Client: The target is a CopG family transcriptional regulator from Bacteria, and the binder is a 70-residue minibinder. The target's sequence is: MEQRIGIVAIIIDRPASVADVNLILHEHADLIVGRMGLPKAAPGIAVISLVVLGYQDKISSLSGKLGQVSGVVCNTVYSKHRVDA
The binder's starting sequence is: DNIEIDLSAYSKDPLIQEIIRLQIKQLVEPLKQIGVNTDKVKAILDKDAILTLKTSDGRIFTAKQTFKNI

The two are predicted to dock like this:
């Protein structure tokens, strides 16, 4: 079992959902090692990019929770780099 | 889409560069979906971790990359 480095893109096109997204991020802060944000990618649209480090099932669970929030679309890609060979 | 990425002012570490290149490429798709013209994108991350992303329609986006301290 190995940890992965992943990038999670979060598109929020409903401003009322930003608080729900931030709560989920706080609940999973142990996975998050980096963050980049475009708070006004367009009117009413925010984009967050997370660098995550963790087991793939935990990262997938985070992405799934984020994608359940109204107005939120989430996409995950993984680095080819392997951690804990 | 043509994405030119220059990270050399920030880091020459191949792993750091891979992570940030993935991050930038992943940001372009949402911009495209909301109507930004992304036929050509130029992205520069400077030594202070400030990303400047310029798209072919002349829009400029800026962001700061942060990593947790170990």
């Amino acid at each position: 079992m190995e940890q992965r480095i992943g990038i999670v893109a979060i598109i929020i096109d409903r401003p009322a959902s930003v608080a729900d997204v931030n709560l989920i991020l706080h609940e999973h802060a142990d996975l998050i090692v980096g963050r980049m944000g475009l708070p006004k990618a367009a009117p009413g649209i925010a984009v967050i990019s997370l660098v995550v480090l963790g087991y793939q099932d935990k990262i997938s669970s985070l992405s799934g929770k984020l994608g359940q929030v109204s107005g939120v679309v989430c996409n995950t890609v993984y680095s080819k780099h392997r951690v804990d060979a | 889409d043509n994405i030119e990425i220059d990270l050399s002012a920030y880091s020459k570490d191949p792993l750091i560069q891979e992570i940030i290149r993935l991050q930038i490429k992943q940001l372009v798709e949402p911009l495209k979906q909301i109507g930004v013209n992304t036929d050509k994108v130029k992205a520069i991350l400077d030594k202070d971790a400030i990303l400047t992303l310029k798209t072919s329609d002349g829009r400029i986006f800026t962001a700061k990359q942060t990593f947790k301290n170990i």

Consultant: Structures and binding effects alike are computed estimates here, and no experiment has tested them.

Client: The first mutation is Q23K, in the middle of the binder's helix 1. What is its impact on binding strength?

Consultant: Binding strength is predicted to drop sharply, so the starting design remains the incumbent. Q23 lies against the target's I7, M36, S49 and V51, and its side chain hydrogen-bonds to both the side chain and the backbone of S49. With K23 the predicted placement is too uncertain to read any contacts from. A likely reason is that lysine brings a positive charge to a mostly nonpolar patch that suits a neutral side chain.

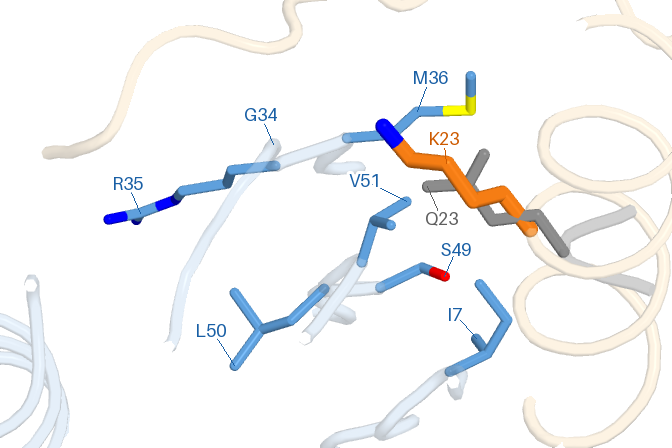
Q23K close-up, with the old side chain gray, the new one orange and target residues including I7, M36, S49 and V51 blue. In every panel, a dashed line is a polar contact in that particular model; the text counts only contacts that most of the models share.

Client: Next is K68R, on the binder's strand 5. Is it affinity-enhancing, affinity-reducing or affinity-neutral?

Consultant: Affinity-enhancing, by prediction, and R68 joins the incumbent. Both residues pair backbone to backbone with the target's V33 and rest against it. The arginine side chain adds hydrogen bonds to the backbones of D30 and I32. Arginine can form more hydrogen bonds than lysine, which may be the advantage.

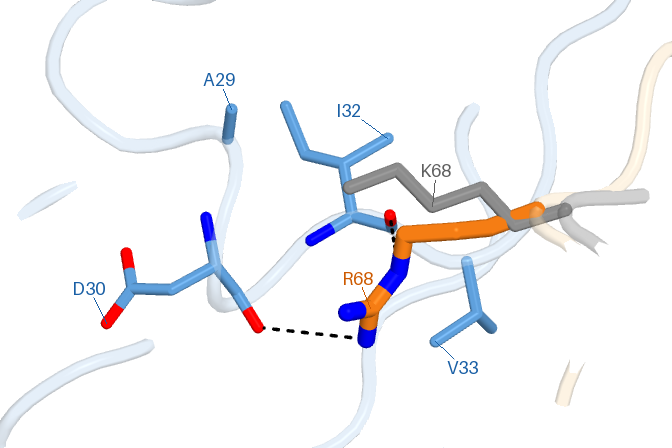
K68R close-up with the target's A29, D30, I32 and V33.

Client: Now F61V, on strand 4. Is binding to the target preserved?

Consultant: No, it's predicted to be greatly reduced, and F61 stays. The phenylalanine sits against the target's L38 and A41, whereas V61 reaches only L38. The binder's L31 also loses its contact with L38. Valine is smaller and not aromatic, so it probably covers too little of this nonpolar spot.

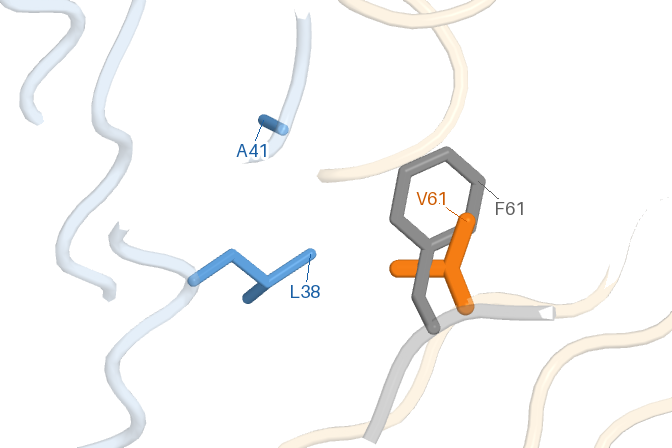
F61V close-up with the target's L38 and A41.

Client: The following round makes four mutations together: E4D on strand 1, and L15F, E18D and K25R on helix 1. Do they make this a weaker binder?

Consultant: No, a stronger one is predicted, and all four are carried forward. F15 keeps L15's contact with the target's H81. E18 hydrogen-bonds to S79, while D18 hydrogen-bonds to H81 and lies against it. Residues 4 and 25 have no steady target contact before or after. An acidic side chain beside a histidine is a plausible match, but the round can't show which mutation matters.

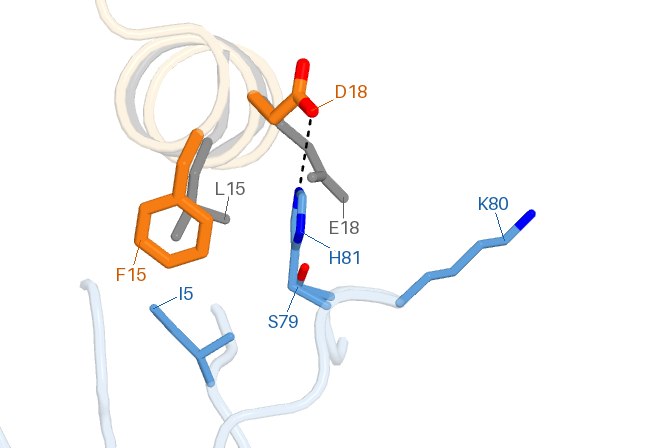
E18D and L15F close-up with the target's I5, S79, K80 and H81.

Client: P30A is next, further along helix 1. What does it do to binding strength?

Consultant: Binding strength is expected to increase, and A30 enters the incumbent. P30 touches the target's I11 and V47, while A30 touches only I11, so direct contact at this position shrinks. Elsewhere F15 gains I5 and Q26 gains A9, though I24 loses M36. Since proline fits poorly within helices and alanine fits well, the gain may come from a better-formed helix.

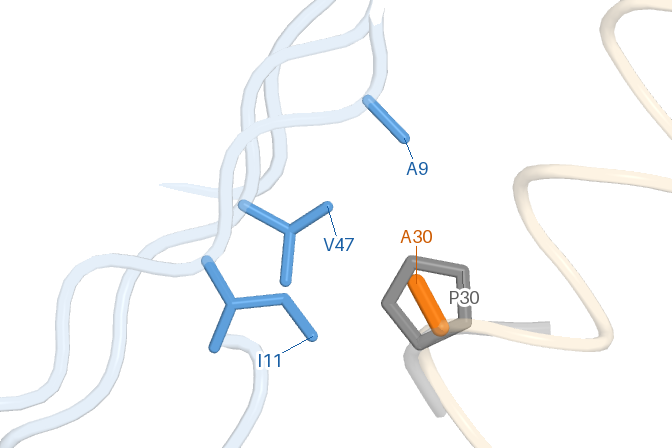
P30A close-up with the target's A9, I11 and V47.

Client: How would you categorise T66D, on strand 5?

Consultant: Affinity-neutral, as far as the predictions can tell, so the incumbent keeps T66. The threonine side chain hydrogen-bonds to the backbone of the target's R35, and D66 loses that bond. The backbone-to-backbone pairing with R35 survives. That pairing doesn't depend directly on the side chain, which may be why the swap costs so little.

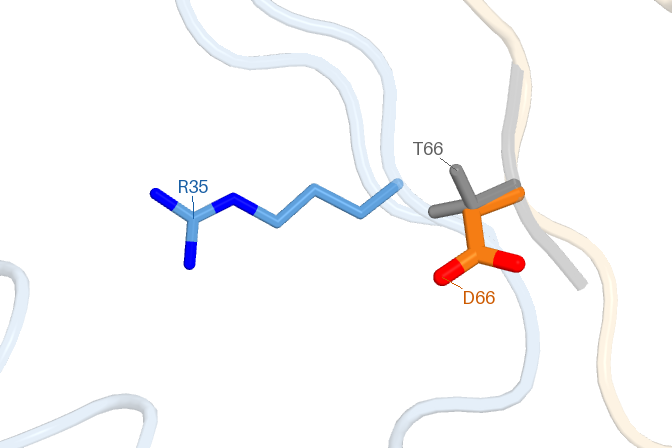
T66D close-up with the target's R35.

Client: Take A63Q, on strand 4. Is binding preserved?

Consultant: No, a large reduction is predicted, and A63 stays. The alanine rests against the target's M36. Q63 leaves M36 and touches P39 instead. Around it, L22 loses V77, and Q65 loses its side-chain hydrogen bond to the backbone of R35. The likely problem is size and polarity, with a long polar side chain replacing a small nonpolar one.

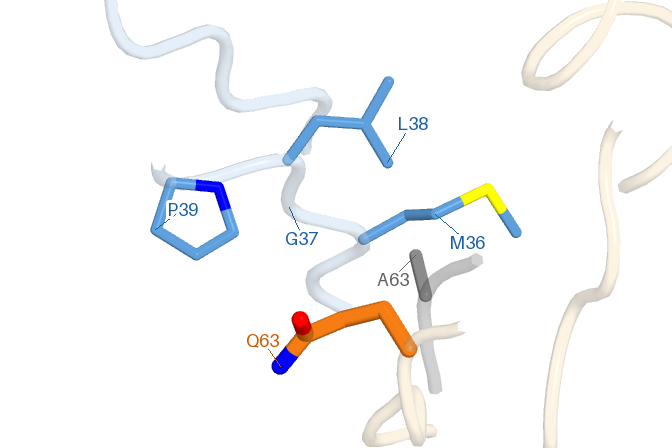
A63Q close-up with the target's M36, G37, L38 and P39.

Client: T62Q is right beside it on strand 4. Does it weaken the binder?

Consultant: No, predicted binding is essentially unchanged, and the incumbent stands. Both T62 and Q62 only graze the target's G37 and L38. Q26 does lose its contact with A9 and its hydrogen bond to the backbone of N75, yet the prediction hardly moves. A side chain with so little contact probably has little to gain or lose.

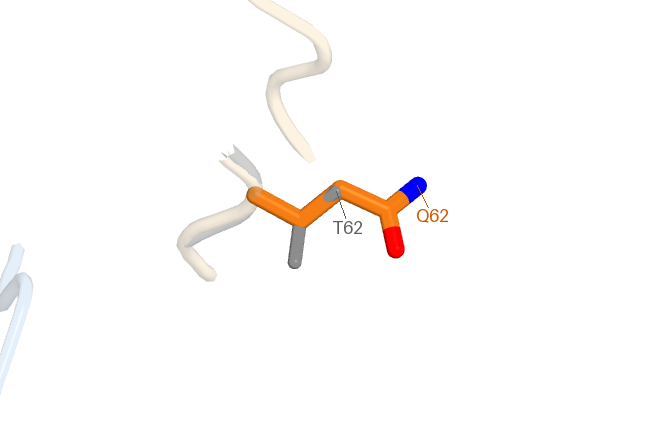
T62Q close-up, where no target residue is close enough to be drawn.

Client: Another four-mutation round: D18T, Q23V and I34L on helix 1, with R68V on strand 5. What is the impact on binding strength?

Consultant: Binding strength is predicted to fall heavily, and none of the four is kept. T18 loses the hydrogen bond to the target's H81. V23 loses I7 and S49, including the hydrogen bond to S49, but gains V51. L34 keeps I45 and loses I11 and A41. V68 retains its backbone pairing with V33. Valine can't replace glutamine's side-chain hydrogen bond, which may contribute, but the loss can't be pinned on one mutation.

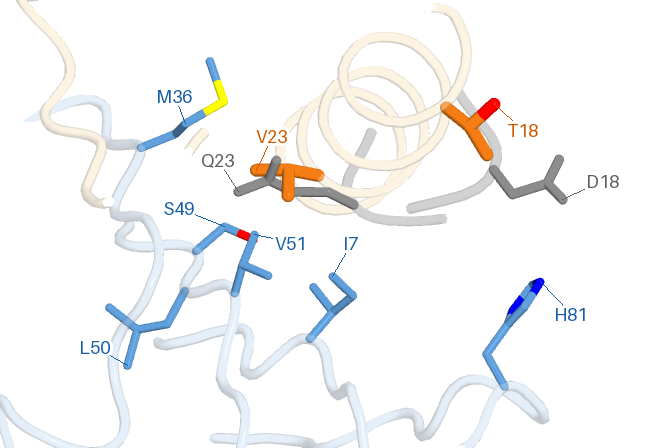
Q23V and D18T close-up with target residues including I7, M36, S49, V51 and H81.

Client: And Q23F and L31A on helix 1, with K64A on strand 4 and R68E on strand 5?

Consultant: Together they're affinity-reducing, with a large predicted loss, so the incumbent stays. The complex isn't placed reliably enough to give new contacts for any of them. In the incumbent, Q23 hydrogen-bonds to the target's S49, L31 and K64 sit at the edge of contact, and R68 pairs with V33 through its backbone. Phenylalanine is bulkier than glutamine and can't form its side-chain hydrogen bonds, a possible factor, but the mutations aren't separated.

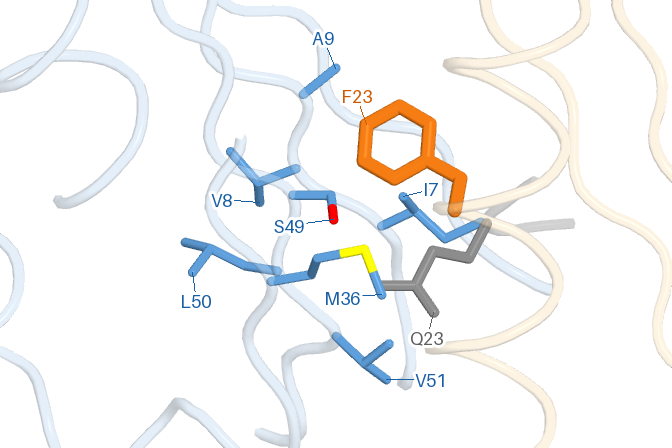
Q23F close-up with target residues including I7, M36, S49 and V51.

Client: L22M is a single mutation on helix 1. Is binding preserved?

Consultant: Not fully, since a plain reduction is predicted, and L22 stays. Leucine and methionine both touch the target's I7, V77 and S79. Nearby, Q26 loses V77 while L27 gains V47. These contacts don't explain the drop. Methionine is more flexible than leucine, which might matter, but that is only a guess.

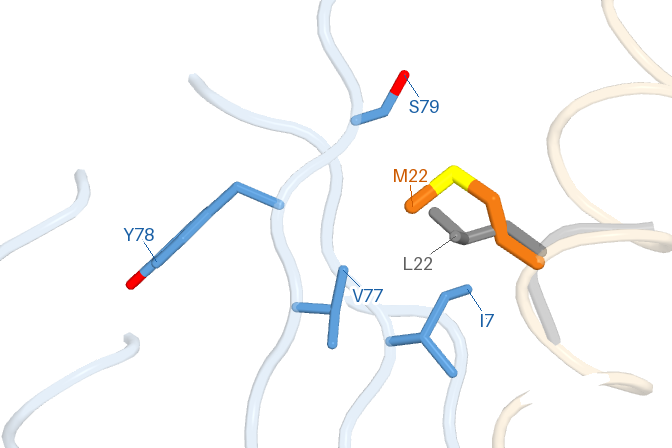
L22M close-up with the target's I7, V77, Y78 and S79.

Client: Does L31W, near the end of helix 1, make a weaker binder?

Consultant: Yes, a much weaker one is predicted, and L31 remains. The leucine only skims the target's L38 and A41, while W31 makes firmer contact with L38. Meanwhile Q33 loses I11, and F61 loses L38. Tryptophan is far larger than leucine, so it may be crowding its neighbours out of good positions.

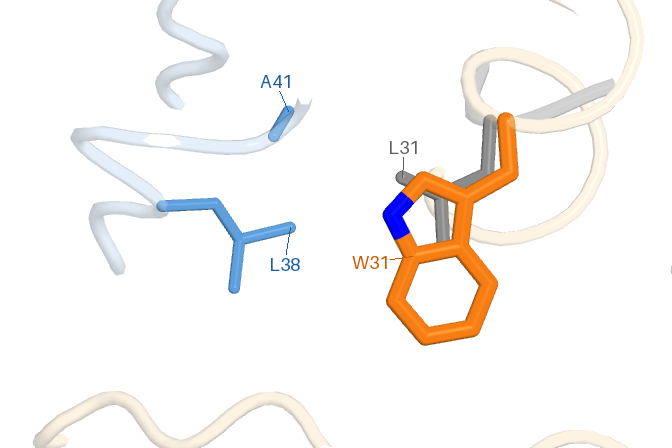
L31W close-up with the target's L38 and A41.

Client: Back in the middle of helix 1, what does Q26A do to binding strength?

Consultant: Binding strength is predicted to be about the same, so the incumbent is unchanged. Q26 touches the target's I7, A9 and V77, and its side chain hydrogen-bonds to the backbone of N75. A26 keeps only I7. Alanine is too small to replace the rest, so those extra contacts appear to add little.

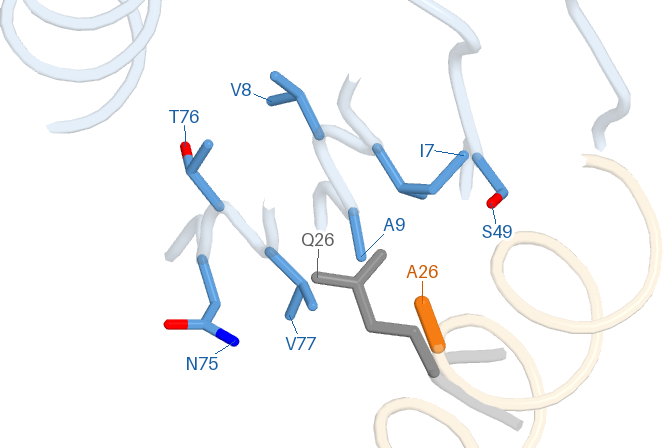
Q26A close-up with target residues including I7, A9, N75 and V77.

Client: And I34T, near the end of the same helix: enhancing, reducing or neutral?

Consultant: Affinity-reducing, with a plain predicted loss, and I34 stays. The isoleucine sits against the target's I11, A41 and I45, and T34 holds on only to I45. L31 picks up A41, but that doesn't restore the prediction. Threonine is smaller and more polar, so it probably suits this nonpolar pocket less well.

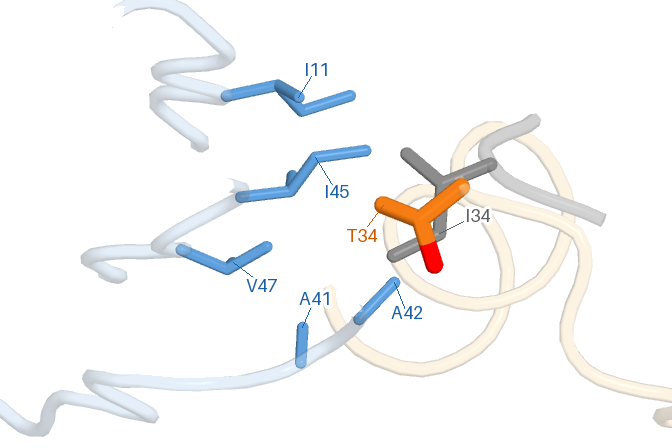
I34T close-up with target residues including I11, A41 and I45.

Client: Position 30 again, this time A30V. Is binding preserved?

Consultant: Yes, essentially preserved by prediction, and the incumbent keeps A30. V30 holds the target's I11 and adds V47, but Q33 and I34 both lose I11. The larger side chain may simply trade its own new contact for its neighbours' old ones.

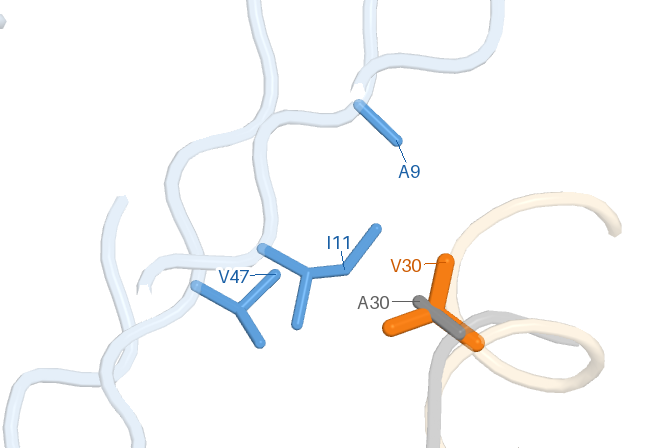
A30V close-up with the target's A9, I11 and V47.

Client: What about D1S, in the loop at the binder's very start? Is the result a weaker binder?

Consultant: No, a stronger one is predicted, and S1 is carried forward. Neither D1 nor S1 has a steady contact with the target. Q23 and F67 gain V51, while Q23 loses its hydrogen bond to the S49 side chain and Q26 loses A9. The mutation removes a negative charge, but the contacts don't show why that would help.

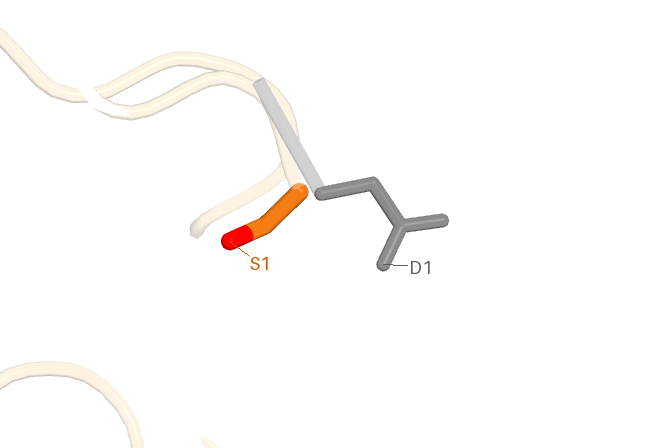
D1S close-up, where no target residue is close enough to be drawn.

Client: Next come Q26A on helix 1, S56K in a loop, Q65L in another loop and R68K on strand 5, all at once. What is their impact?

Consultant: Binding strength is predicted to be roughly unaffected, and none is adopted. A26 loses the target's V77 and keeps I7. K56 makes no steady contact, as S56 didn't. L65 keeps M36 but loses the side-chain hydrogen bond to R35's backbone, while T66 gains one there. K68 keeps its pairing with V33 and swaps a side-chain hydrogen bond to A29's backbone for one to I32's. Both residues at 68 are long and positively charged, which may soften that swap, though individual effects could be cancelling out.

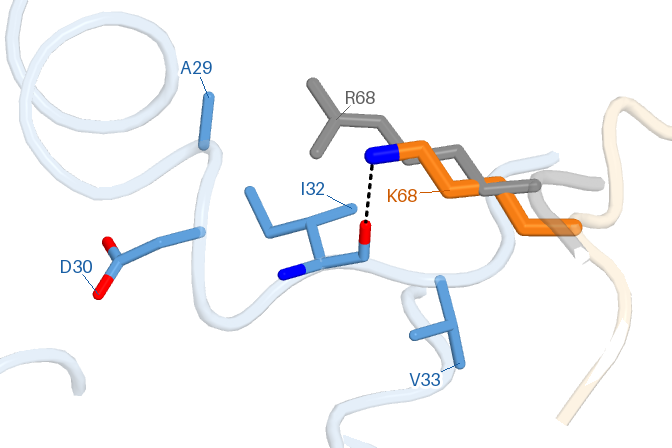
R68K close-up with the target's A29, D30, I32 and V33.

Client: How about F67V, on strand 5?

Consultant: Affinity-neutral, by prediction, so F67 stays in the incumbent. The phenylalanine lies against the target's V33, G34 and V51. V67 loses V51 and only grazes the other two, while Q65 gains G34. Despite valine's smaller size, the lost contact seems to matter little here.

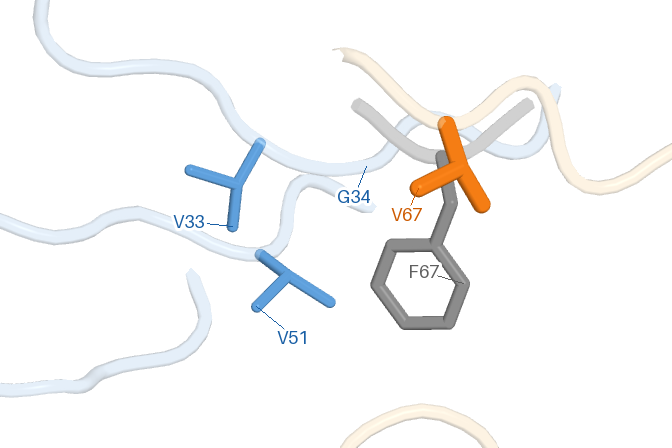
F67V close-up with the target's V33, G34 and V51.

Client: Which design is the overall best, then?

Consultant: It's the incumbent from the D1S round, which combines D1S, E4D, L15F, E18D, K25R, P30A and K68R. It is predicted to bind far better than the starting design. Its sequence is: SNIDIDLSAYSKDPFIQDIIRLQIRQLVEALKQIGVNTDKVKAILDKDAILTLKTSDGRIFTAKQTFRNI

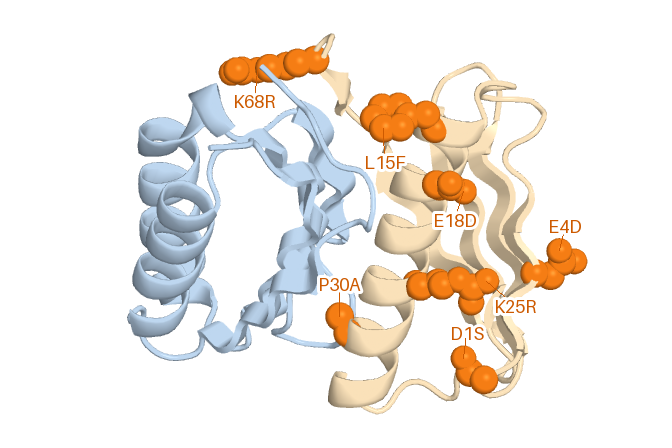
The whole final complex, with the target pale blue, the binder pale orange and the side chains that differ from the start shown as orange spheres.

Client: What does this target want from a binder?

Consultant: The predictions favor a helix laid across the target's nonpolar strands, with a binder strand pairing along V33 and R35. Position 23 carries much of the interface and favors glutamine, which is neutral and able to hydrogen-bond near S49. Lysine alone is predicted to be very costly there, and valine and phenylalanine appear only in groups that fail badly.

Nonpolar side chains of the right size matter around it. Leucine is favored at 22 and 31, isoleucine at 34 against I11, A41 and I45, and phenylalanine at 61 against L38 and A41. Position 63 wants something small beside M36. Position 30 favors alanine over proline, with valine about as good as alanine.

At 68, arginine beats lysine when tested alone, though lysine looks neutral in a later group. Phenylalanine at 15 and aspartate at 18, both near H81, come from a favorable group, so their separate value is unknown. Positions 26, 62, 66 and 67 tolerate the changes tried, which makes them reasonable places to adjust other properties.

What to avoid is a charge at 23, a long polar side chain at 63, a bulky tryptophan at 31 and a shrunken side chain at 61. More contact isn't a reliable guide either: L31W gains contact with L38 and is predicted to be much worse, while P30A gives up V47 and is predicted to be better.